Minibinder variants against a Thermomonosporaceae Prevent-host-death family protein

The binder covered a mostly helical surface of the target, a Prevent-host-death family protein from Thermomonosporaceae. Alanine, leucine and other nonpolar residues formed much of this patch, with polar and charged side chains alongside. All structures and binding effects described here were predicted by computation, and none was measured.

Target sequence: MKVFPFSTLARERNEVFAELDATDVLLERRDAENVWLVRDERYQAARSALLTLARSMSIVARANRALAEEALAEDLPWLTWLPEQERLQCVRELLAHLLAGADTGELLPYARARRSWTSTALAWSDPETVRVLSDPFDGTGGRPIDDMP

Starting binder sequence: MSEEEQLYPDMKQLIEDMKKLAGGEGTEYLEEIEKKLEQADEDGDESSLIAYFAELFIFFMRWLRSNR

Here is the predicted structure of the unmutated complex.
């Protein structure tokens, strides 16, 4: 990817579009969310690939749920940091979001859940955090940590 | 039936899309998997198709992480 300040689009747009021919472009804004410029063919291919993957996973999960879960787990190397109960819950929840995305065409719930579980797993990788999360008085040991900075 | 029969065409489409996304990167791997998929489909080997799907899933998801 190539990164430009957003103002470059207004002042030197030819430079921005020249880079877009070779790579995706990230436009940084000081006080607002960054903006991606992506060639249409690349955007459509990424969307198609994600939806096709989710649909094919739905077929595989109906034929062999254990294999579907194993395939999903291979993309989640940080699962090994989670306690067993959390690992099972994580895989079940992420698979459910992925399959729902195949049906609805909406994969944002999957992406949000995956990010939350990644943060939870990172928290479990810290020995001091492991002591806190193992304490029954934390109240939510299996919940993804979605409010961590 | 049509669900299992749809898996091979879907995986071919997935490989085509991944090739567009990767450019030259990983294209050799994708072409290798495509040949294996074609052979498995010709042989009616559903178990191999499902295993190759797992490989494609992992490849694509890892590619997405490295490009975020």
């Amino acid at each position: 990817m190539k990164v430009f300040p957003f103002s470059t689009l207004a002042r030197e747009r030819n430079e921005v579009f020249a880079e877009l021919d070779a790579t995706d472009v990230l436009l940084e804004r000081r006080d607002a969310e960054n903006v991606w410029l992506v060639r249409d063919e690349r955007y459509q291919a990424a969307r198609s690939a994600l939806l096709t993957l989710a649909r094919s996973m739905s077929i595989v999960a109906r034929a062999n749920r254990a294999l579907a879960e194993e395939a999903l787990a291979e993309d989640l190397p940080w699962l090994t940091w989670l306690p067993e109960q959390e690992r099972l819950q994580c895989v079940r929840e992420l698979l459910a979001h992925l399959l729902a995305g195949a049906d609805t065409g909406e994969l944002l719930p999957y992406a949000r859940a995956r990010r939350s579980w990644t943060s939870t797993a990172l928290a479990w990788s810290d020995p001091e955090t492991v002591r806190v999360l193992s304490d029954p008085f934390d109240g939510t040991g299996g919940r993804p940590i979605d409010d961590m900075p | 039936m049509s669900e299992e029969e749809q898996l091979y065409p879907d995986m071919k489409q997935l490989i085509e899309d991944m090739k567009k996304l990767a450019g030259g990167e990983g294209t050799e791997y994708l072409e290798e998997i495509e040949k294996k998929l074609e052979q498995a489909d010709e042989d009616g080997d559903e178990s191999s198709l499902i295993a190759y799907f797992a490989e494609l899933f992992i490849f694509f998801m890892r590619w997405l992480r490295s490009n975020r």

Binder helix 1 lay along the target from Arg42 to Arg62, while helix 3 covered target Leu53, Met57 and Val60 and reached Glu74 and Asp75.

1. The first variant changed Leu21 to Lys in helix 1 and Phe57 to Tyr in helix 3. Leu21 had touched target Arg42, Ala45 and Ala46, and Phe57 had met target Leu53, Met57, Ala71 and Leu72. Predicted binding was greatly reduced relative to the start. No reliable complex emerged. Added polarity at nonpolar contacts was a plausible cause, though neither mutation could be singled out.

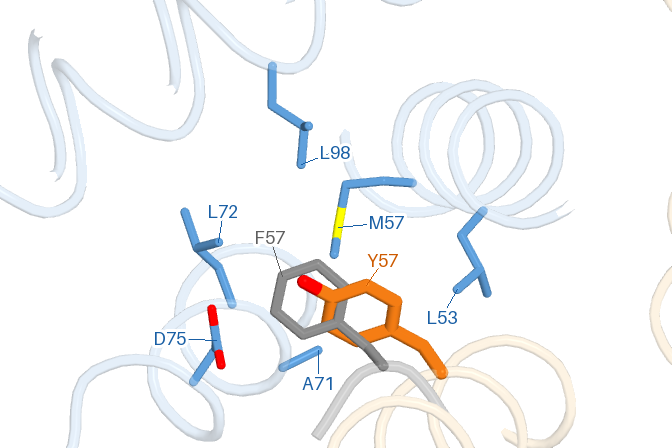
Phe57 to Tyr near target Leu53, Met57, Ala71 and Leu72, with the old side chain gray, the new one orange and target residues blue. In every panel, a dashed line is a polar contact in that particular model; only those that persist from model to model count as bonds in the text.

2. Again from the starting design, Leu14 to Phe was paired with Ile58 to Val. Leu14, in helix 1, had rested on target Ala49 and Leu53, and Ile58, in helix 3, on target Glu74. Computed binding went down. The phenylalanine exchanged Leu53 for Thr52, and the valine added Ala71. A poorly fitting ring or the smaller valine could have been responsible.

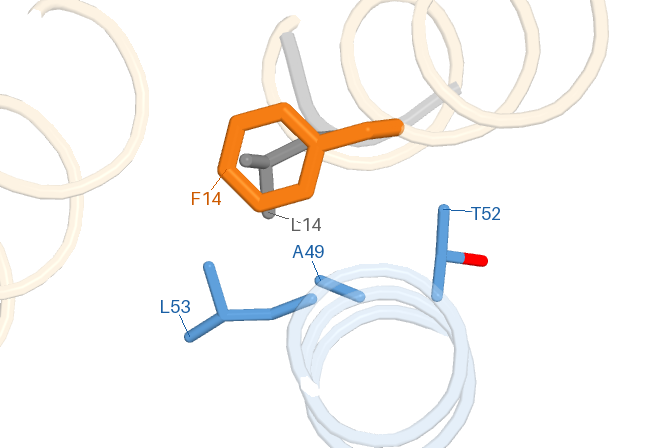
Leu14 to Phe beside target Ala49, Thr52 and Leu53.

3. Phe53 to Tyr added a hydroxyl to a helix 3 ring that lay against target Leu53, Ser56, Met57 and Val60. Predicted binding improved, making this the best design so far. The tyrosine touched Ser56, Ile59 and Val60, while binder Leu14, Met18 and Ile50 gained contacts and Leu7, Asp10 and Asp17 lost some. These mixed shifts did not clearly explain the gain.

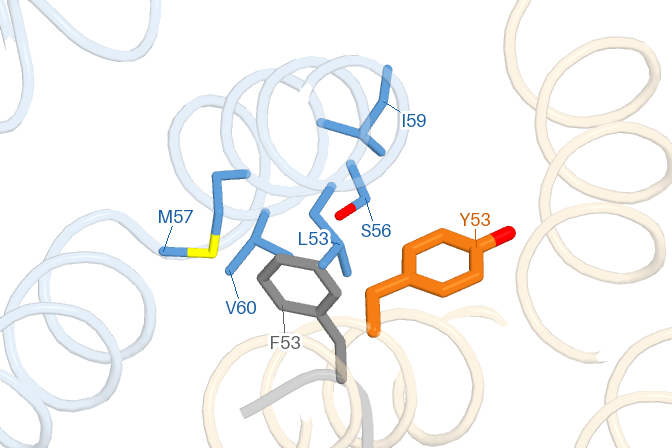
Phe53 to Tyr among target Leu53, Ser56, Met57, Ile59 and Val60.

4. Ala54 to Arg and Phe57 to His were made together in helix 3. Ala54 had touched target Leu67, and Phe57 a nonpolar cluster including target Met57, Leu72 and Leu98. The variant scored far below the best design so far. It could not be placed on the target with confidence, possibly because both new side chains were too polar for these surroundings.

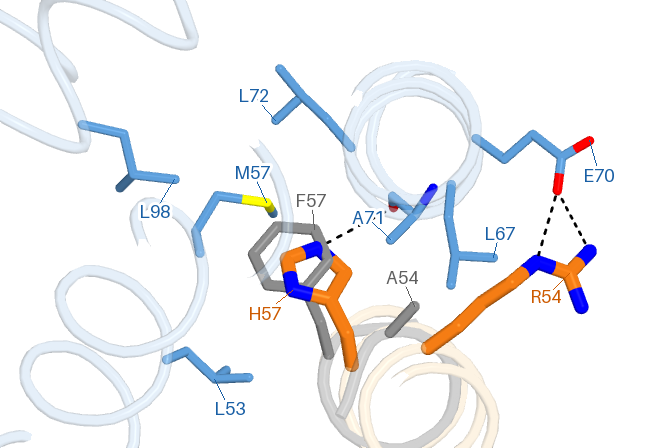
Phe57 to His and Ala54 to Arg near target Met57, Leu67, Ala71 and Leu72.

5. Tyr53 to Asn replaced the ring lying on target Ser56, Ile59 and Val60. Predicted affinity decreased sharply. The asparagine hydrogen-bonded to Ser56 and kept Val60 but did not reach Ile59. A small polar group apparently could not substitute for a broad aromatic surface.

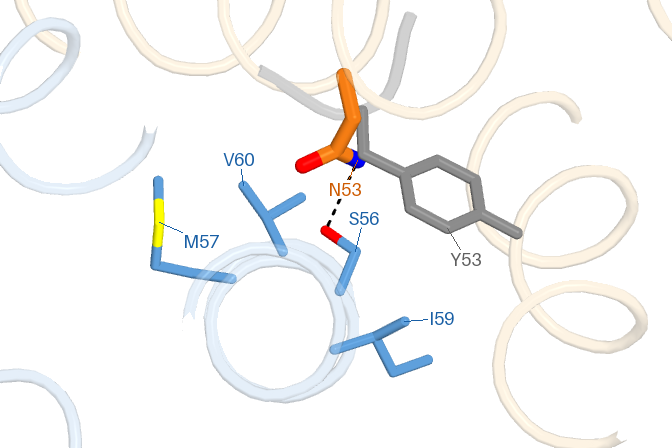
Tyr53 to Asn beside target Ser56, Ile59 and Val60.

6. Ile50 to Phe altered a helix 3 residue in contact with target Ile59, Val60 and Ala63. Computed binding went up, and the mutation was kept alongside Tyr53. The ring left Ile59 and reached Leu67, probably covering this nonpolar patch more fully. Binder Asp17 also regained a hydrogen bond to target Ser48.

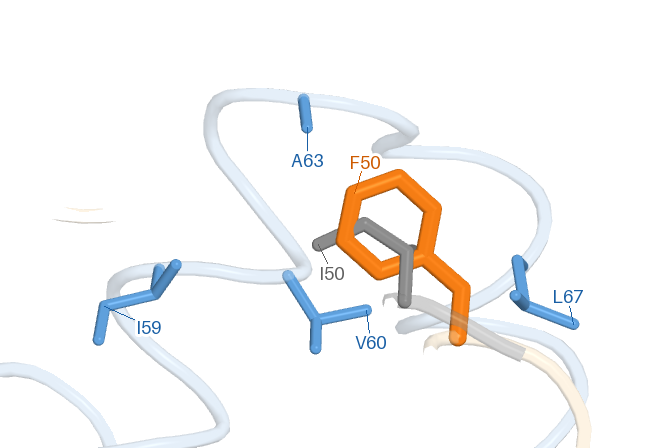
Ile50 to Phe with target Ile59, Val60, Ala63 and Leu67.

7. Glu3 to Asp shortened an acid early in helix 1 that touched target Ile59 and formed a salt bridge with target Arg62. Predicted binding was essentially unchanged, and Glu3 stayed. Aspartate made the same contacts, suggesting that either length served.

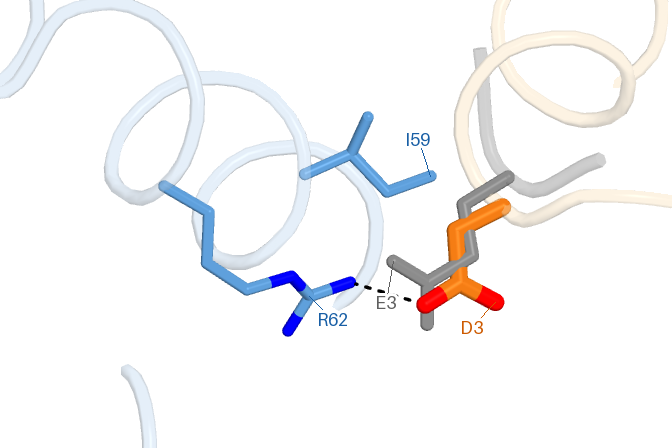
Glu3 to Asp beside target Ile59 and Arg62.

8. Phe50 to Met was combined with Arg65 to Tyr, toward opposite ends of helix 3. Phe50 had covered target Val60, Ala63 and Leu67, while Arg65 had paired with target Asp75 and lain against Arg114. This variant was a poorer predicted binder. Methionine traded Leu67 for Ile59, and tyrosine kept Arg114 without the salt bridge. Either loss may have mattered.

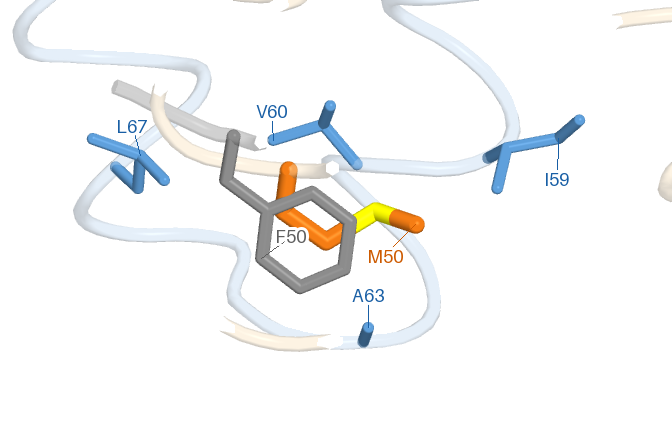
Phe50 to Met with target Ile59, Val60, Ala63 and Leu67.

9. Trp63 to Tyr changed a ring late in helix 3 that rested on target Ala46. Predicted affinity decreased. The tyrosine left Ala46 and hydrogen-bonded to target Arg42, an interaction that seemed to be worth less than the nonpolar contact.

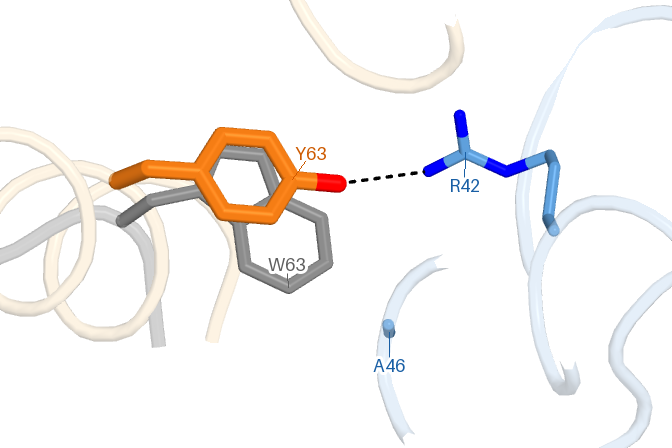
Trp63 to Tyr near target Arg42 and Ala46.

10. Tyr53 to Phe and Phe57 to Tyr moved a hydroxyl between neighboring rings. In the best design so far, Tyr53 hydrogen-bonded to the backbone of target Leu53 and Met57, and Phe57 sat in the cluster that included target Leu98. Computed binding went down. Binder Phe53 kept the packing but lacked those hydrogen bonds, and Tyr57 lost Leu98. Both changes may have contributed.

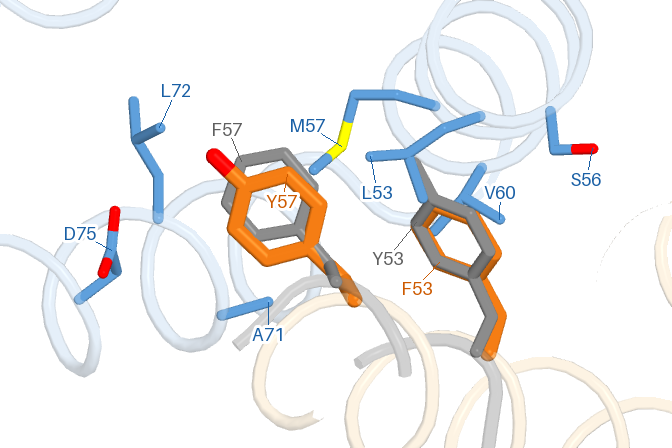
Phe57 to Tyr and Tyr53 to Phe among target Leu53, Ser56, Met57, Val60 and Leu72.

11. Asp17 to Pro in helix 1 accompanied Phe60 to Leu in helix 3. Asp17 had touched target Ala45 and Ala49 and hydrogen-bonded to Ser48, while Phe60 had covered target Ala49, Leu50 and Leu53. Predicted binding fell steeply, and the modelled arrangement was too uncertain to give contacts. Proline may have disrupted its helix, or leucine may have left a gap.

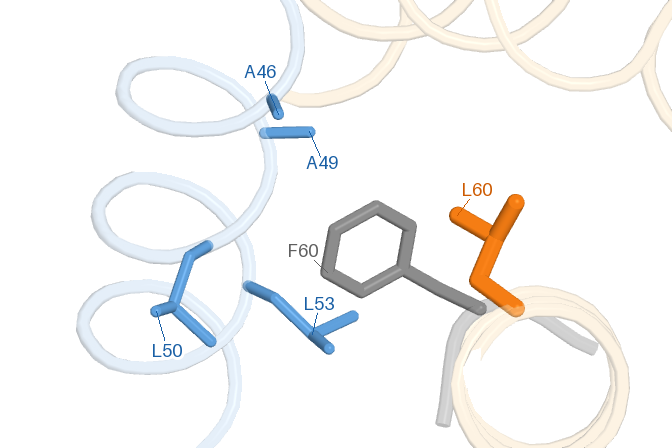
Phe60 to Leu, with the variant overlaid on the earlier design's pose, near target Ala49, Leu50 and Leu53.

12. Leu21 to Tyr changed the side chain seated against target Arg42, Ala45 and Ala46. The result was a much poorer predicted binder. Tyrosine kept only Ala46, and binder Asp17 and Lys20 both lost target Ala45. The larger, more polar ring probably fitted this close approach badly.

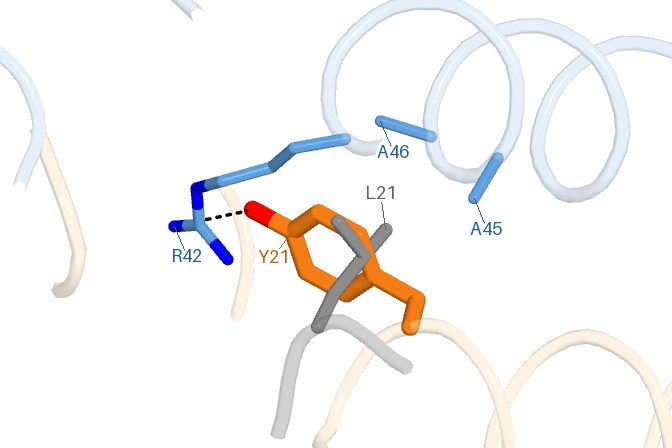
Leu21 to Tyr beside target Arg42, Ala45 and Ala46.

13. Leu14 to Tyr placed a ring where leucine had met target Ala49, Thr52 and Leu53. Predicted affinity decreased greatly. Tyrosine kept those partners, and contacts elsewhere were both gained and lost, leaving the cause unclear. Together with variant 2, this suggested that aromatic bulk did not suit the position.

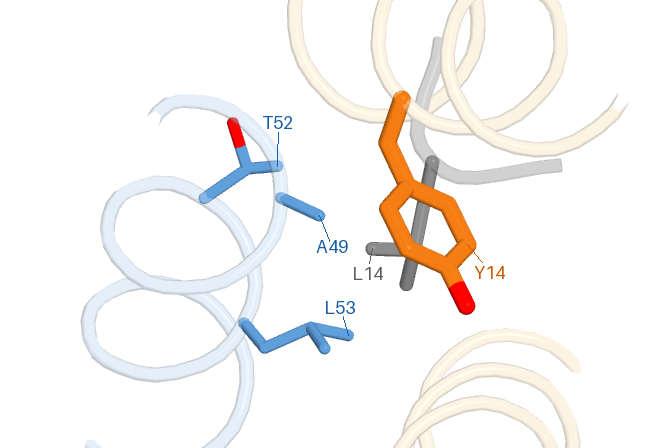
Leu14 to Tyr with target Ala49, Thr52 and Leu53.

14. Asp10 to Leu in helix 1 was paired with Ile58 to Leu. Asp10 had touched target Thr52 and formed a salt bridge with Arg55, and Ile58 had touched target Glu74. The variant scored above the best design so far, and both mutations were carried forward. Leu10 lay against Thr52 and Arg55, while Leu58 reached Asp75 as well as Glu74. Binder Glu3 lost its salt bridge to target Arg62, which instead hydrogen-bonded to binder Gln6. Packing against the carbon portions of polar side chains may have outweighed the lost charge pairs, but neither mutation was tested alone.

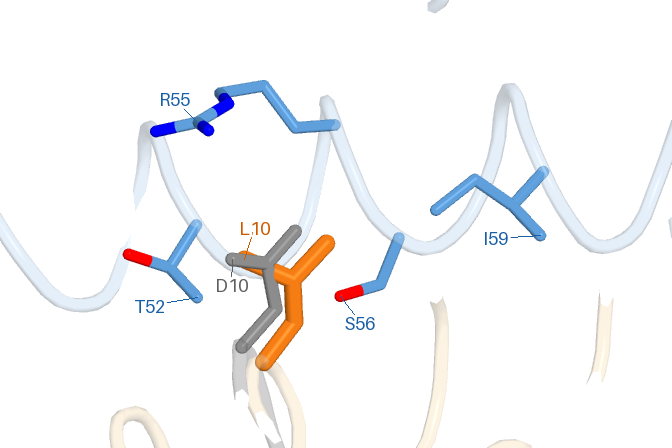
Asp10 to Leu near target Thr52, Arg55, Ser56 and Ile59.

15. Phe57 to Tyr was made alone, at a ring surrounded by target Leu53, Met57, Ala71, Leu72, Asp75 and Leu98. Predicted binding was reduced. Tyrosine lost Asp75 and Leu98 and gained no hydrogen bond to the target. An unpaired hydroxyl was probably costly in this largely nonpolar pocket, consistent with variants 1 and 10.

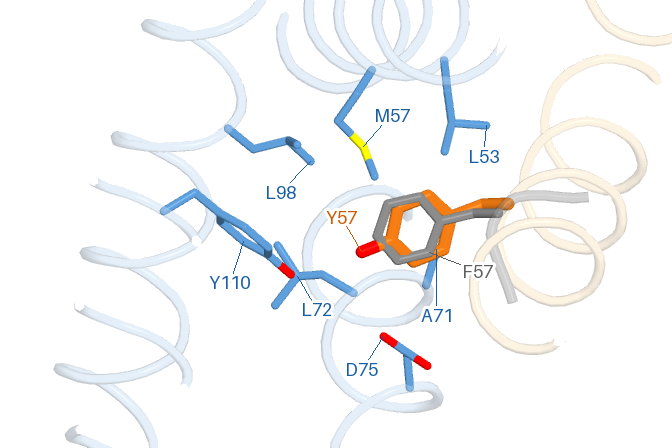
Phe57 to Tyr among target Leu53, Met57, Leu72, Asp75 and Leu98.

16. Asp17 to Glu lengthened the acid that hydrogen-bonded to target Ser48 and touched Ala49. Computed binding stayed about level, so Asp17 was retained. Glutamate kept both partners and added a hydrogen bond to target Thr52, whose value was perhaps offset by ordering a longer side chain.

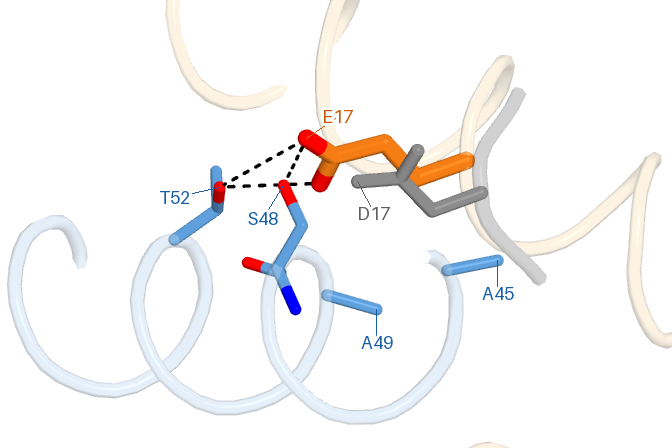
Asp17 to Glu beside target Ser48, Ala49 and Thr52.

17. Met61 to Glu in helix 3 came with Arg68 to Leu at the binder's tail. Met61 had contacted target Leu53 and Asp75, whereas Arg68 had only grazed target Met1, Thr23 and Asp24. Predicted binding was strongly reduced. Glutamate formed a salt bridge with target Arg114 but lost Leu53 and sat close to the negative Asp75, while Leu68 merely brushed Asp24. Repulsion and lost packing were plausible causes, although the mutations were not separated.

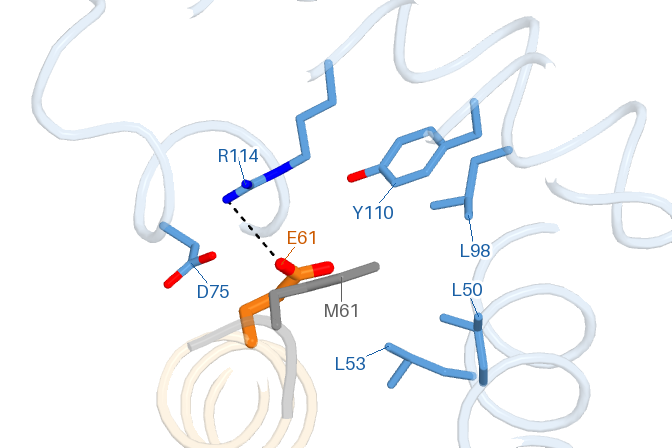
Met61 to Glu near target Leu53, Asp75 and Arg114.

18. Arg65 to Trp replaced the residue that formed a salt bridge with target Asp75 beside the positive Arg114. Computed binding went down. Tryptophan hydrogen-bonded to Asp75 and still touched Arg114, but binder Ala54, Phe57 and Met61 lost contacts. The salt bridge seemed to matter more than relief from the nearby like charge.

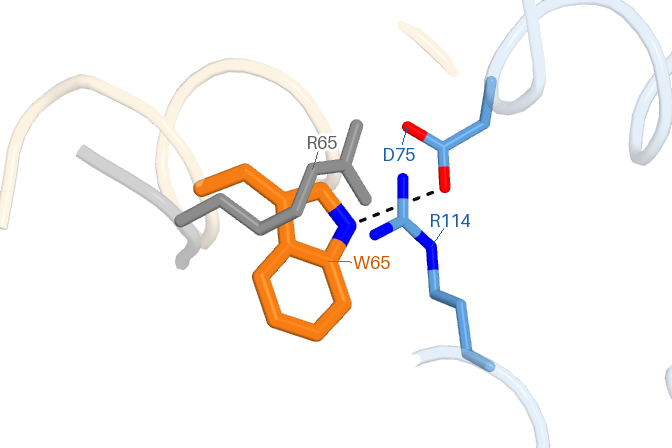
Arg65 to Trp with target Asp75 and Arg114.

Variant 14 was the best design overall and a far better predicted binder than the start, with a confidently modelled interface. It carried Asp10 to Leu, Ile50 to Phe, Phe53 to Tyr and Ile58 to Leu.

Final binder sequence: MSEEEQLYPLMKQLIEDMKKLAGGEGTEYLEEIEKKLEQADEDGDESSLFAYYAELFLFFMRWLRSNR

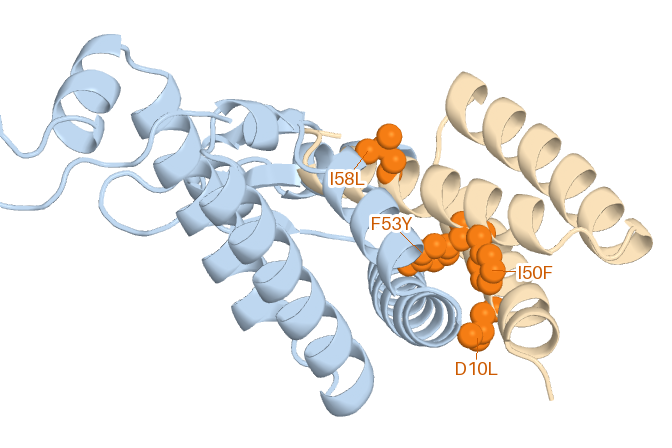
The final complex, with the target pale blue, the binder pale orange and the side chains that differ from the start as orange spheres.

The predictions favored an aromatic face on binder helix 3: Phe50 reaching target Leu67, Tyr53 combining packing with hydrogen bonds to the target backbone, Phe57 in the nonpolar pocket and Trp63 on target Ala46. Nonpolar Phe60 and Met61 also appeared useful, though they were changed only in double mutants. Elsewhere on the binder, the predictions favored leucine at 14 and 21, leucines at 10 and 58 as a pair, and a positive Arg65 facing target Asp75. Either acid served at binder positions 3 and 17.

Predicted binding was poorer in variants with rings at binder positions 14 or 21, a small polar residue at 53, or a more polar ring at 57. Double mutants also argued, less directly, against charges at 21, 54 and 61 and proline at 17. New hydrogen bonds generally did not make up for lost nonpolar packing.